# Substitutions in a minibinder against a MobA-like NTP transferase domain-containing protein

The target was a MobA-like NTP transferase domain-containing protein from an Acetobacteraceae bacterium.

Target sequence: MTKFNNSNIITLHIALAVLGAGYGRRFSESKDKLGALLDGKPVAHHVLDIVKDFSWAQKILVCRRSSLWAGRYQQENFEICYNDNPVGGMLSSLRKAVLSAHPEITHLFICLADMPFISQAHLKKILKAFDGKKTIATQSENYKGPPAIFALKDLQKLPETGEGGARSLRDNAFFVQCSPELIRDIDRKEDL

Starting binder: MDLDFDNEADFKEFLWFFQISQFMHPDPDDGYSEEAFRRFAREQGASEEDQAKLIRSYQRWKQ

All structures and outcomes here were computed, not measured.

## Trial 1: Glu13Ala/Phe23Tyr/Tyr32Ser

The Glu13Ala/Phe23Tyr/Tyr32Ser variant's affinity was estimated to be lower than that of the starting design, which remained the incumbent, the best design so far. Neither could be placed reliably on the target, so contacts offered no explanation.

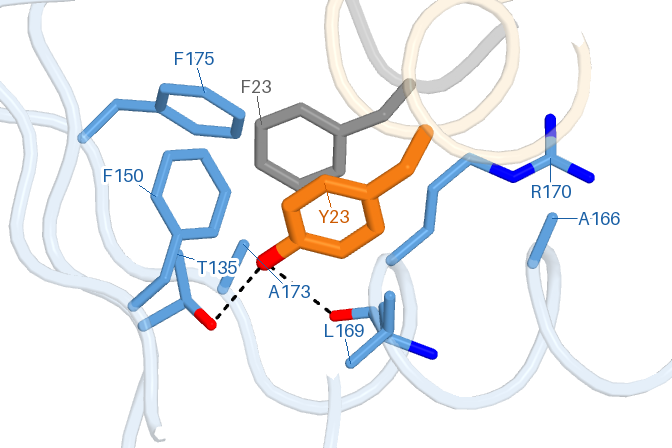
Phe23Tyr near target Phe150, Leu169 and Arg170, with the old side chain gray, the new one orange and target residues blue. In every panel, a dashed line is a polar contact in that particular model; a bond that most other predictions lack is treated as absent in the text.

## Trial 2: Trp16Leu/Phe17Leu

With Trp16Leu/Phe17Leu, predicted binding went down. Two aromatic side chains in the binder's first helix became smaller and aliphatic, but the binding mode remained uncertain, as did the cause of the loss.

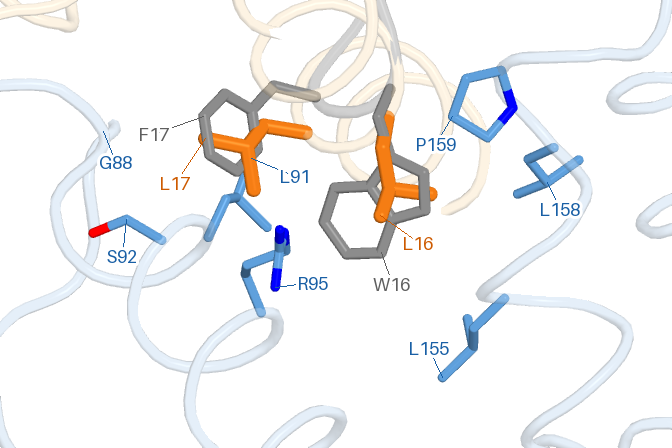
Trp16Leu/Phe17Leu near target Leu91, Arg95 and Leu158.

## Trial 3: Met24Gln/Asp30Trp

Computed affinity after Met24Gln/Asp30Trp stood about level with the incumbent's. Neither an amide in the first helix nor an indole in the following loop settled the binder's placement, and the pair was dropped.

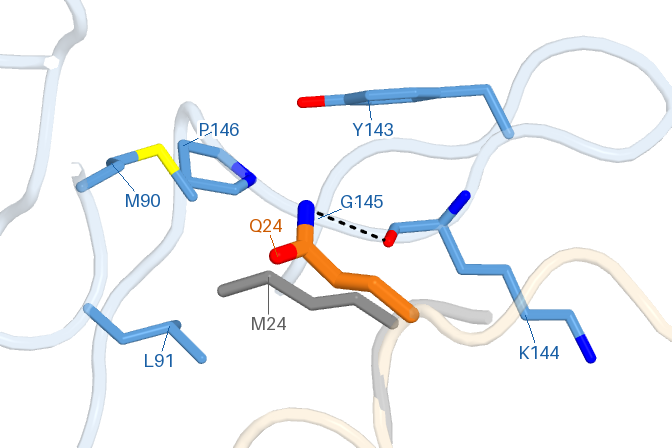
Met24Gln near target Met90, Tyr143 and Pro146.

## Trial 4: Gln19Leu/Phe23Leu/Trp61Tyr

The short version for Gln19Leu/Phe23Leu/Trp61Tyr: little predicted change. Leucines in the first helix and a smaller aromatic in the third still gave no dependable interface, so the starting design stayed.

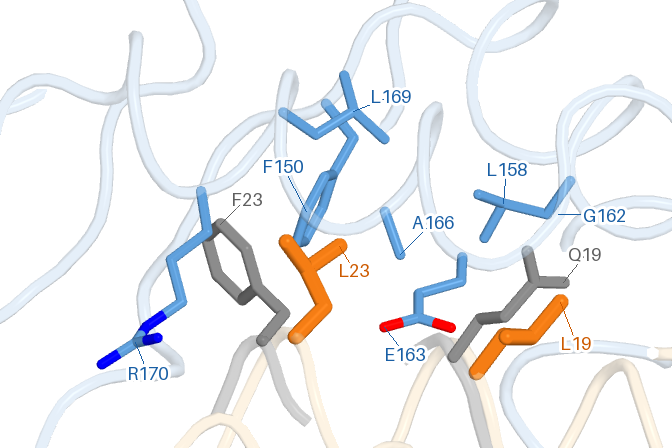
Gln19Leu/Phe23Leu near target Phe150, Leu158 and Ala166.

## Trial 5: Phe23Ile/Tyr32Phe

The Phe23Ile/Tyr32Phe variant's affinity was estimated to be higher, and it became the incumbent. The binder now had a credible position. Its Ile23 lay against target Ala166, Leu169 and Arg170, while its Phe32 covered Glu163, Ala166, Arg167 and Arg170 on the same helical stretch of the target.

Charged side chains have nonpolar stems, and around a small alanine these can form a seat for a phenyl ring. Removing tyrosine's hydroxyl may have suited that seat, although the effect could not be separated from that of the isoleucine.

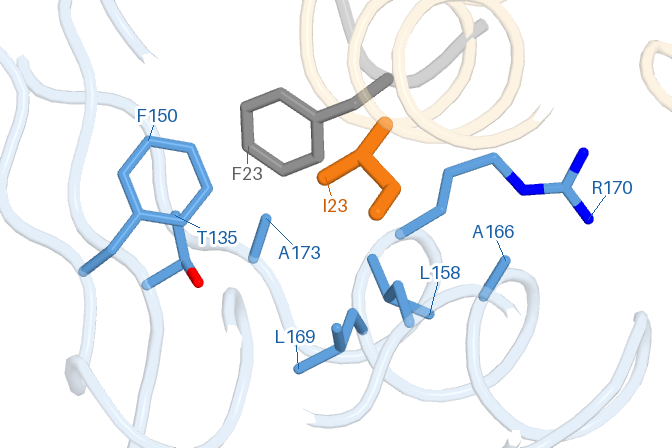
Phe23Ile near target Ala166, Leu169 and Arg170.

## Trial 6: Phe17Tyr/Ile23Leu

With Phe17Tyr/Ile23Leu, modelled binding fell, and the incumbent held. Binder Tyr17 kept target Leu91 and Ser92 and added Arg95, while binder Leu23 lost target Ala166. Target Glu163 exchanged a salt bridge from binder Lys62 for a hydrogen bond from binder Tyr58. These mixed changes pointed to no single cause.

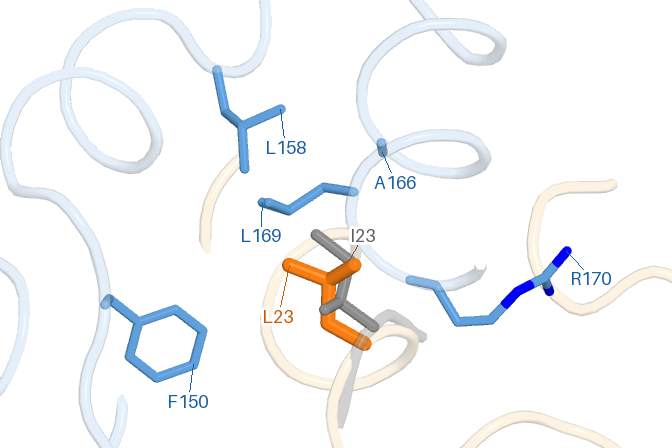
Ile23Leu near target Ala166, Leu169 and Arg170.

## Trial 7: Ile20Met/Phe32Tyr/Ala46Leu

Predicted affinity after Ile20Met/Phe32Tyr/Ala46Leu stood below the incumbent's, and the binder's placement became uncertain again. Binder Ile20 had touched target Leu91 and Leu158, whereas binder Ala46 had no consistent partner. Restoring the hydroxyl at position 32 may have unseated the ring, but either accompanying substitution could have contributed.

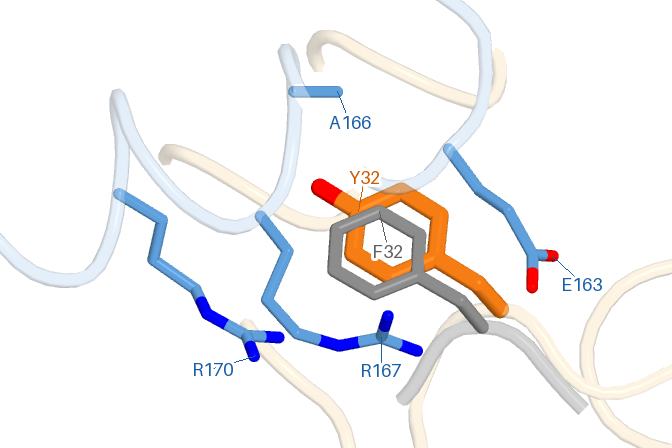
Phe32Tyr near target Glu163, Ala166, Arg167 and Arg170.

## Trial 8: Phe17Lys/Gln44Arg

The short version for Phe17Lys/Gln44Arg: far worse predicted binding. Binder Phe17 had rested on target Leu91 and Ser92, and binder Gln44 had grazed target Gly88. The variant had no reliable binding mode. Positive charge probably suited this partly nonpolar patch poorly, especially with target Arg95 nearby.

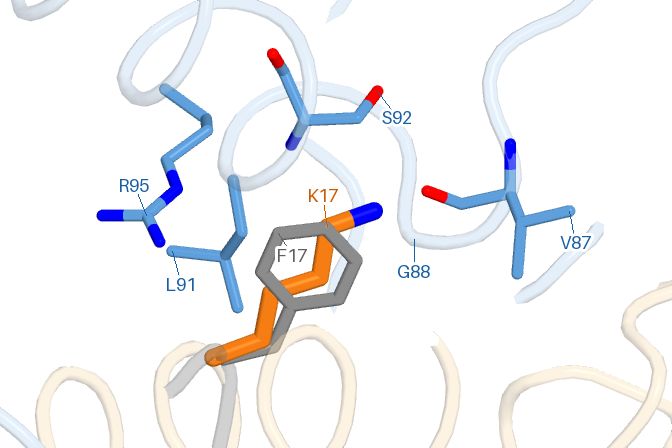
Phe17Lys, overlaid on the earlier design's pose, near target Leu91, Ser92 and Arg95.

## Trial 9: Ile23Leu/Met24Phe/Gly31Asp

The Ile23Leu/Met24Phe/Gly31Asp variant's affinity was estimated to be close to that of the incumbent, which was retained. Binder Leu23 again lost target Ala166. Binder Phe24 kept target Gly145 and Phe150 but traded Pro146 for Ala137 and Lys144. Binder Asp31 formed salt bridges with target Arg167 and Arg170, while neighbouring binder Asp30 lost its own to Arg167. The gains and losses may have cancelled.

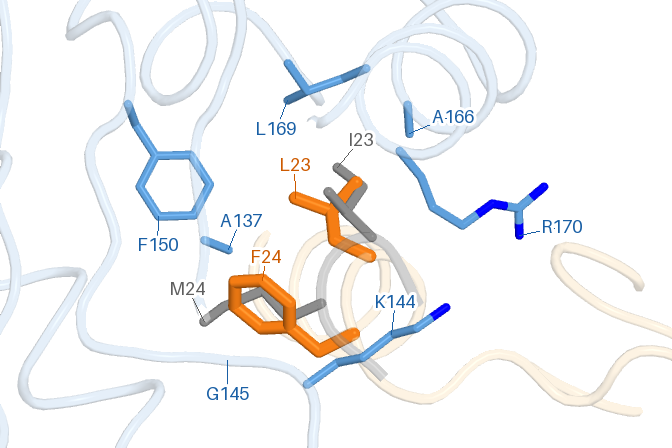
Ile23Leu/Met24Phe near target Lys144, Phe150 and Leu169.

## Trial 10: Trp16Phe/Gln44Phe

With Trp16Phe/Gln44Phe, predicted binding went down. Binder Trp16 had nestled among target Leu94, Arg95, Leu155 and Leu158, hydrogen-bonding to the Leu155 backbone. Phenylalanine, smaller and lacking the indole NH, lost that bond and the Leu94 contact. New packing of binder Phe44 against target Val87 and Gly88 apparently did not compensate.

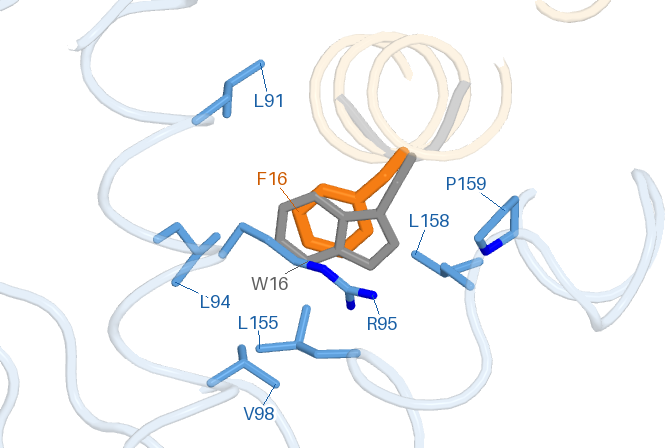
Trp16Phe near target Leu94, Arg95, Leu155 and Leu158.

## Trial 11: Met24Gln/Phe32Leu

Computed affinity after Met24Gln/Phe32Leu stood far below the incumbent's, and the complex was no longer well defined. Binder Met24 had lain against target Gly145, Pro146 and Phe150, a largely nonpolar surface where an amide could be costly to bury. Losing the flat ring at binder position 32 may also have hurt.

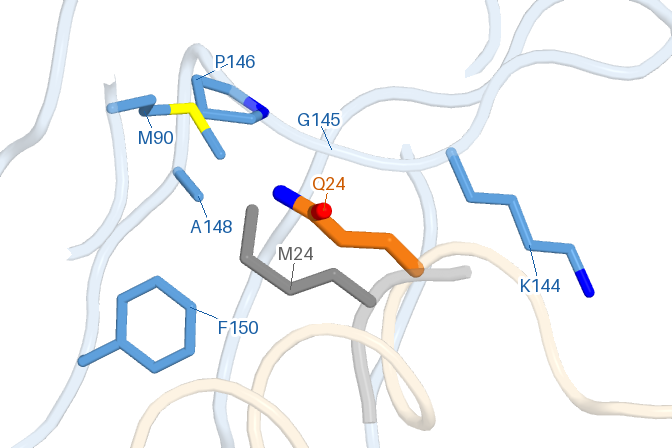
Met24Gln near target Gly145, Pro146 and Phe150.

## Trial 12: Leu3Phe/Ile20Ala/His25Phe

The short version for Leu3Phe/Ile20Ala/His25Phe: far better predicted binding, and a new incumbent. Binder His25 had hydrogen-bonded to the backbone of target Lys144. Its replacement instead spread across target Arg25, Met90, Tyr143, Gly145 and Pro146. Binder Phe3 reached target Val87, where leucine had made no lasting contact.

Binder Ala20 only brushed target Leu91 and Leu158, which isoleucine had pressed against, but binder Ser21 picked up the former, and Gln19 and Ile23 the latter. Broad aromatic packing and a closer-fitting helix could both have helped, though no substitution was tested alone.

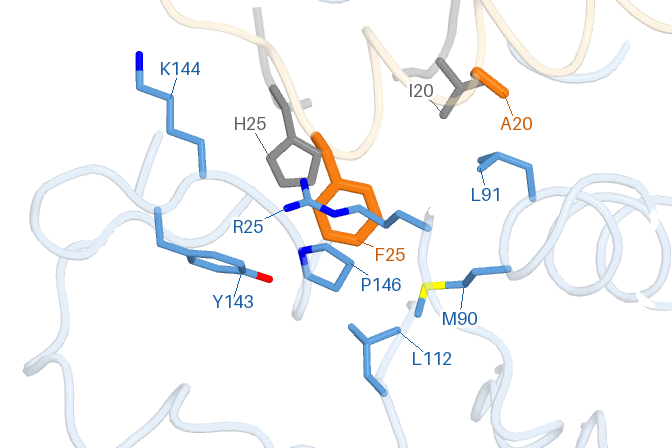
Ile20Ala/His25Phe near target Met90, Leu91, Tyr143 and Pro146.

## Trial 13: Met1Asp/Phe25Leu/Phe32Gln

The Met1Asp/Phe25Leu/Phe32Gln variant's affinity was estimated to be lower than the incumbent's. Binder Leu25 merely skimmed target Met90, Lys144 and Arg170. Binder Gln32 hydrogen-bonded to the backbone of target Gly164 but lost Ala166 and Arg170, and binder positions 1 and 3 both left target Val87. The new polar contacts seemed a poor exchange for the rings' packing.

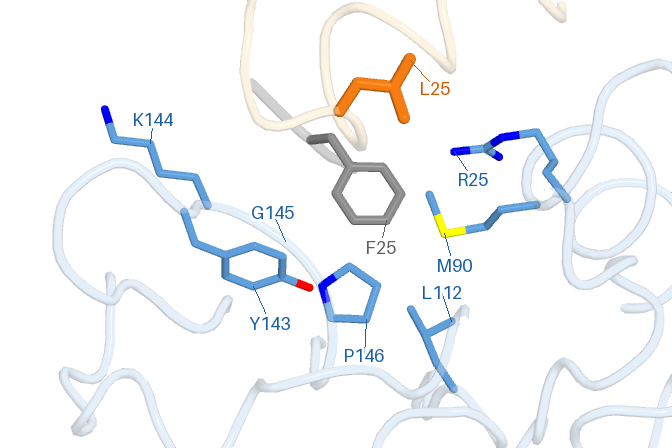
Phe25Leu near target Met90, Tyr143 and Pro146.

## Trial 14: Phe25Met/Gly31Arg/Phe32Met

With Phe25Met/Gly31Arg/Phe32Met, modelled binding dropped sharply. Binder Met25 only grazed target Met90 and Lys144, and binder Met32 kept just target Glu163, suggesting that flexible hydrophobic chains could not stand in for rings. Binder Arg31 also approached target Arg170, probably adding repulsion.

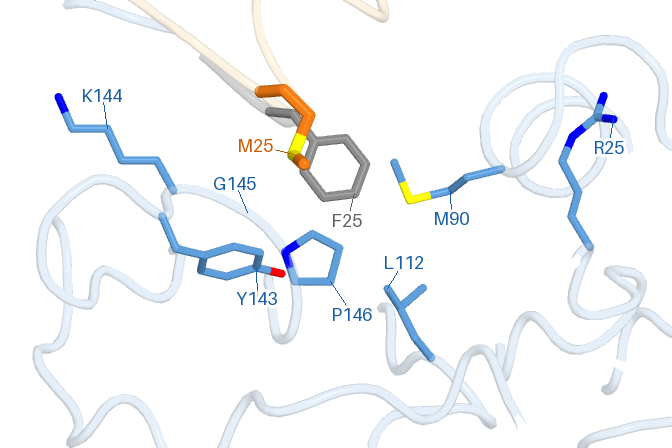
Phe25Met near target Met90, Tyr143 and Lys144.

## Trial 15: Phe25Leu/Glu43Gly

Predicted affinity after Phe25Leu/Glu43Gly stood below the incumbent's. Binder Leu25 again failed to cover the ring's site, making only a glancing contact with target Arg170. Binder Gly43 lost glutamate's packing against target Arg26 and its backbone hydrogen bond with target Phe27. Glycine may also have loosened the binder's second helix.

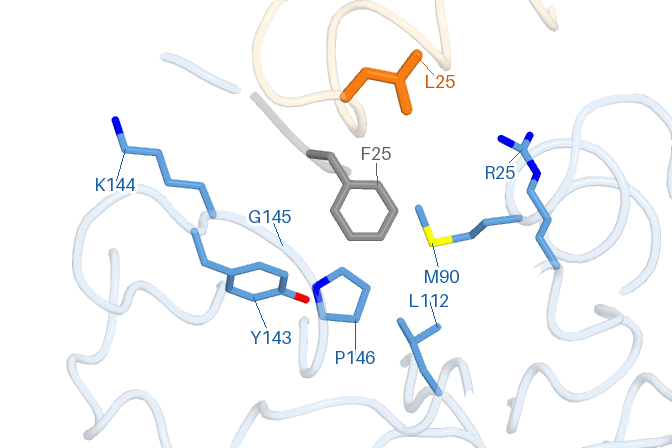
Phe25Leu near target Met90, Gly145 and Pro146.

## Trial 16: Phe17Leu/Asp27Pro

The short version for Phe17Leu/Asp27Pro: better predicted binding, so both were carried forward. Binder Leu17 kept target Leu91 and Ser92 but released Gly88 and Arg95. Binder Pro27, like the aspartate, hardly met target Arg170.

The gains appeared elsewhere: binder Asp30 made a salt bridge and a backbone hydrogen bond with target Arg170, and binder Tyr58 leaned on target Glu163. Proline restricts the backbone and may have organized the loop, but its share of the improvement was not isolated.

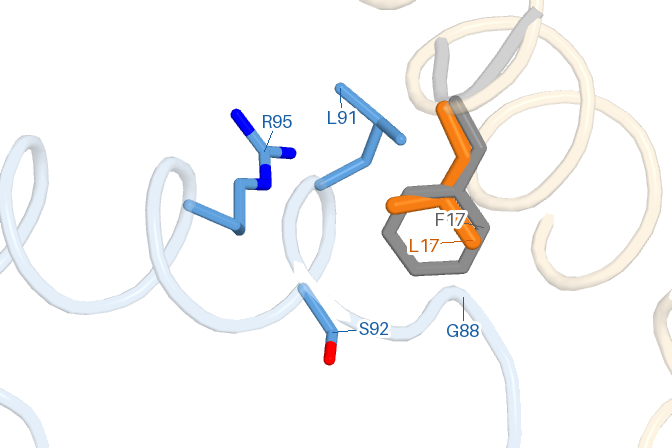
Phe17Leu near target Gly88, Leu91, Ser92 and Arg95.

## Trial 17: Phe3Leu/Ile23Leu

The Phe3Leu/Ile23Leu variant's affinity was estimated to be far lower than the incumbent's. Binder Leu3 lost target Val87, binder Leu23 shifted from target Leu158 to Arg170, and binder Tyr58 stopped packing against target Glu163. Since binder Gln19 also gained hydrogen bonds, the contacts only partly explained so large a drop.

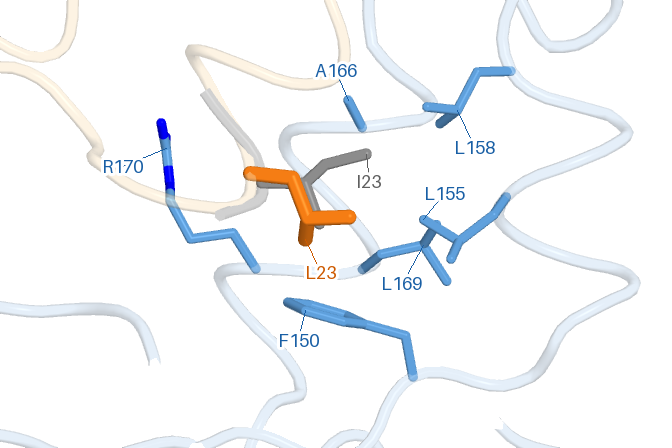
Ile23Leu near target Phe150, Leu158 and Arg170.

## The final design

The best design came from trial 16: MDFDFDNEADFKEFLWLFQASQIMFPPPDDGFSEEAFRRFAREQGASEEDQAKLIRSYQRWKQ

It carried Leu3Phe/Phe17Leu/Ile20Ala/Phe23Ile/His25Phe/Asp27Pro/Tyr32Phe. Its interface was modelled with confidence, and its predicted binding was far better than the starting design's.

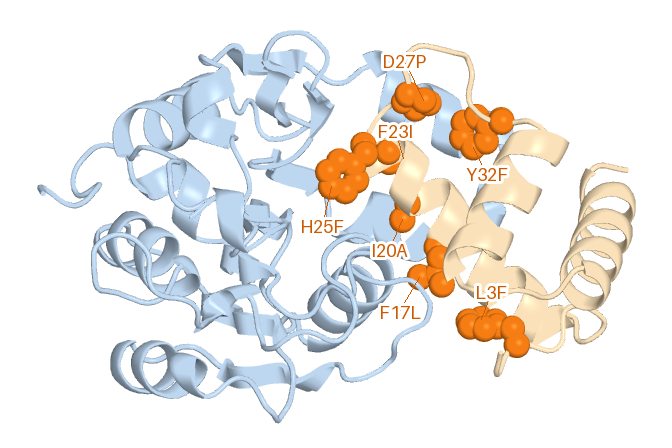
The final complex, with the target pale blue, the binder pale orange and side chains that differ from the start as orange spheres.

## What this target wants from a binder

The predictions favored a largely nonpolar face on the binder's first helix. Trp16 supplied bulk against target Leu94, Arg95 and Leu158, plus a hydrogen bond to the Leu155 backbone. Binder Leu17 met target Leu91, with a small alanine nearby at binder position 20. Beta-branched Ile23 fitted among target Phe150, Leu158, Ala166 and Leu169, and binder Met24 covered target Met90, Pro146 and Phe150.

In the binder's loops, they favored phenylalanine: at position 25 against target Met90, Leu112, Tyr143 and Pro146, at 32 over target Ala166 and its charged neighbours, and at 3 beside target Val87. An acidic binder Asp30, with Pro27 in the same loop, complemented target Arg167 and Arg170.

The predictions disfavored variants that replaced binder Trp16, Phe25 or Phe32, or placed positive charge at binder positions 17 or 31. Leucine at 23 never featured in an improvement. Because every trial combined substitutions, these preferences were inferences, best supported where they recurred, as with the rings at 25 and 32.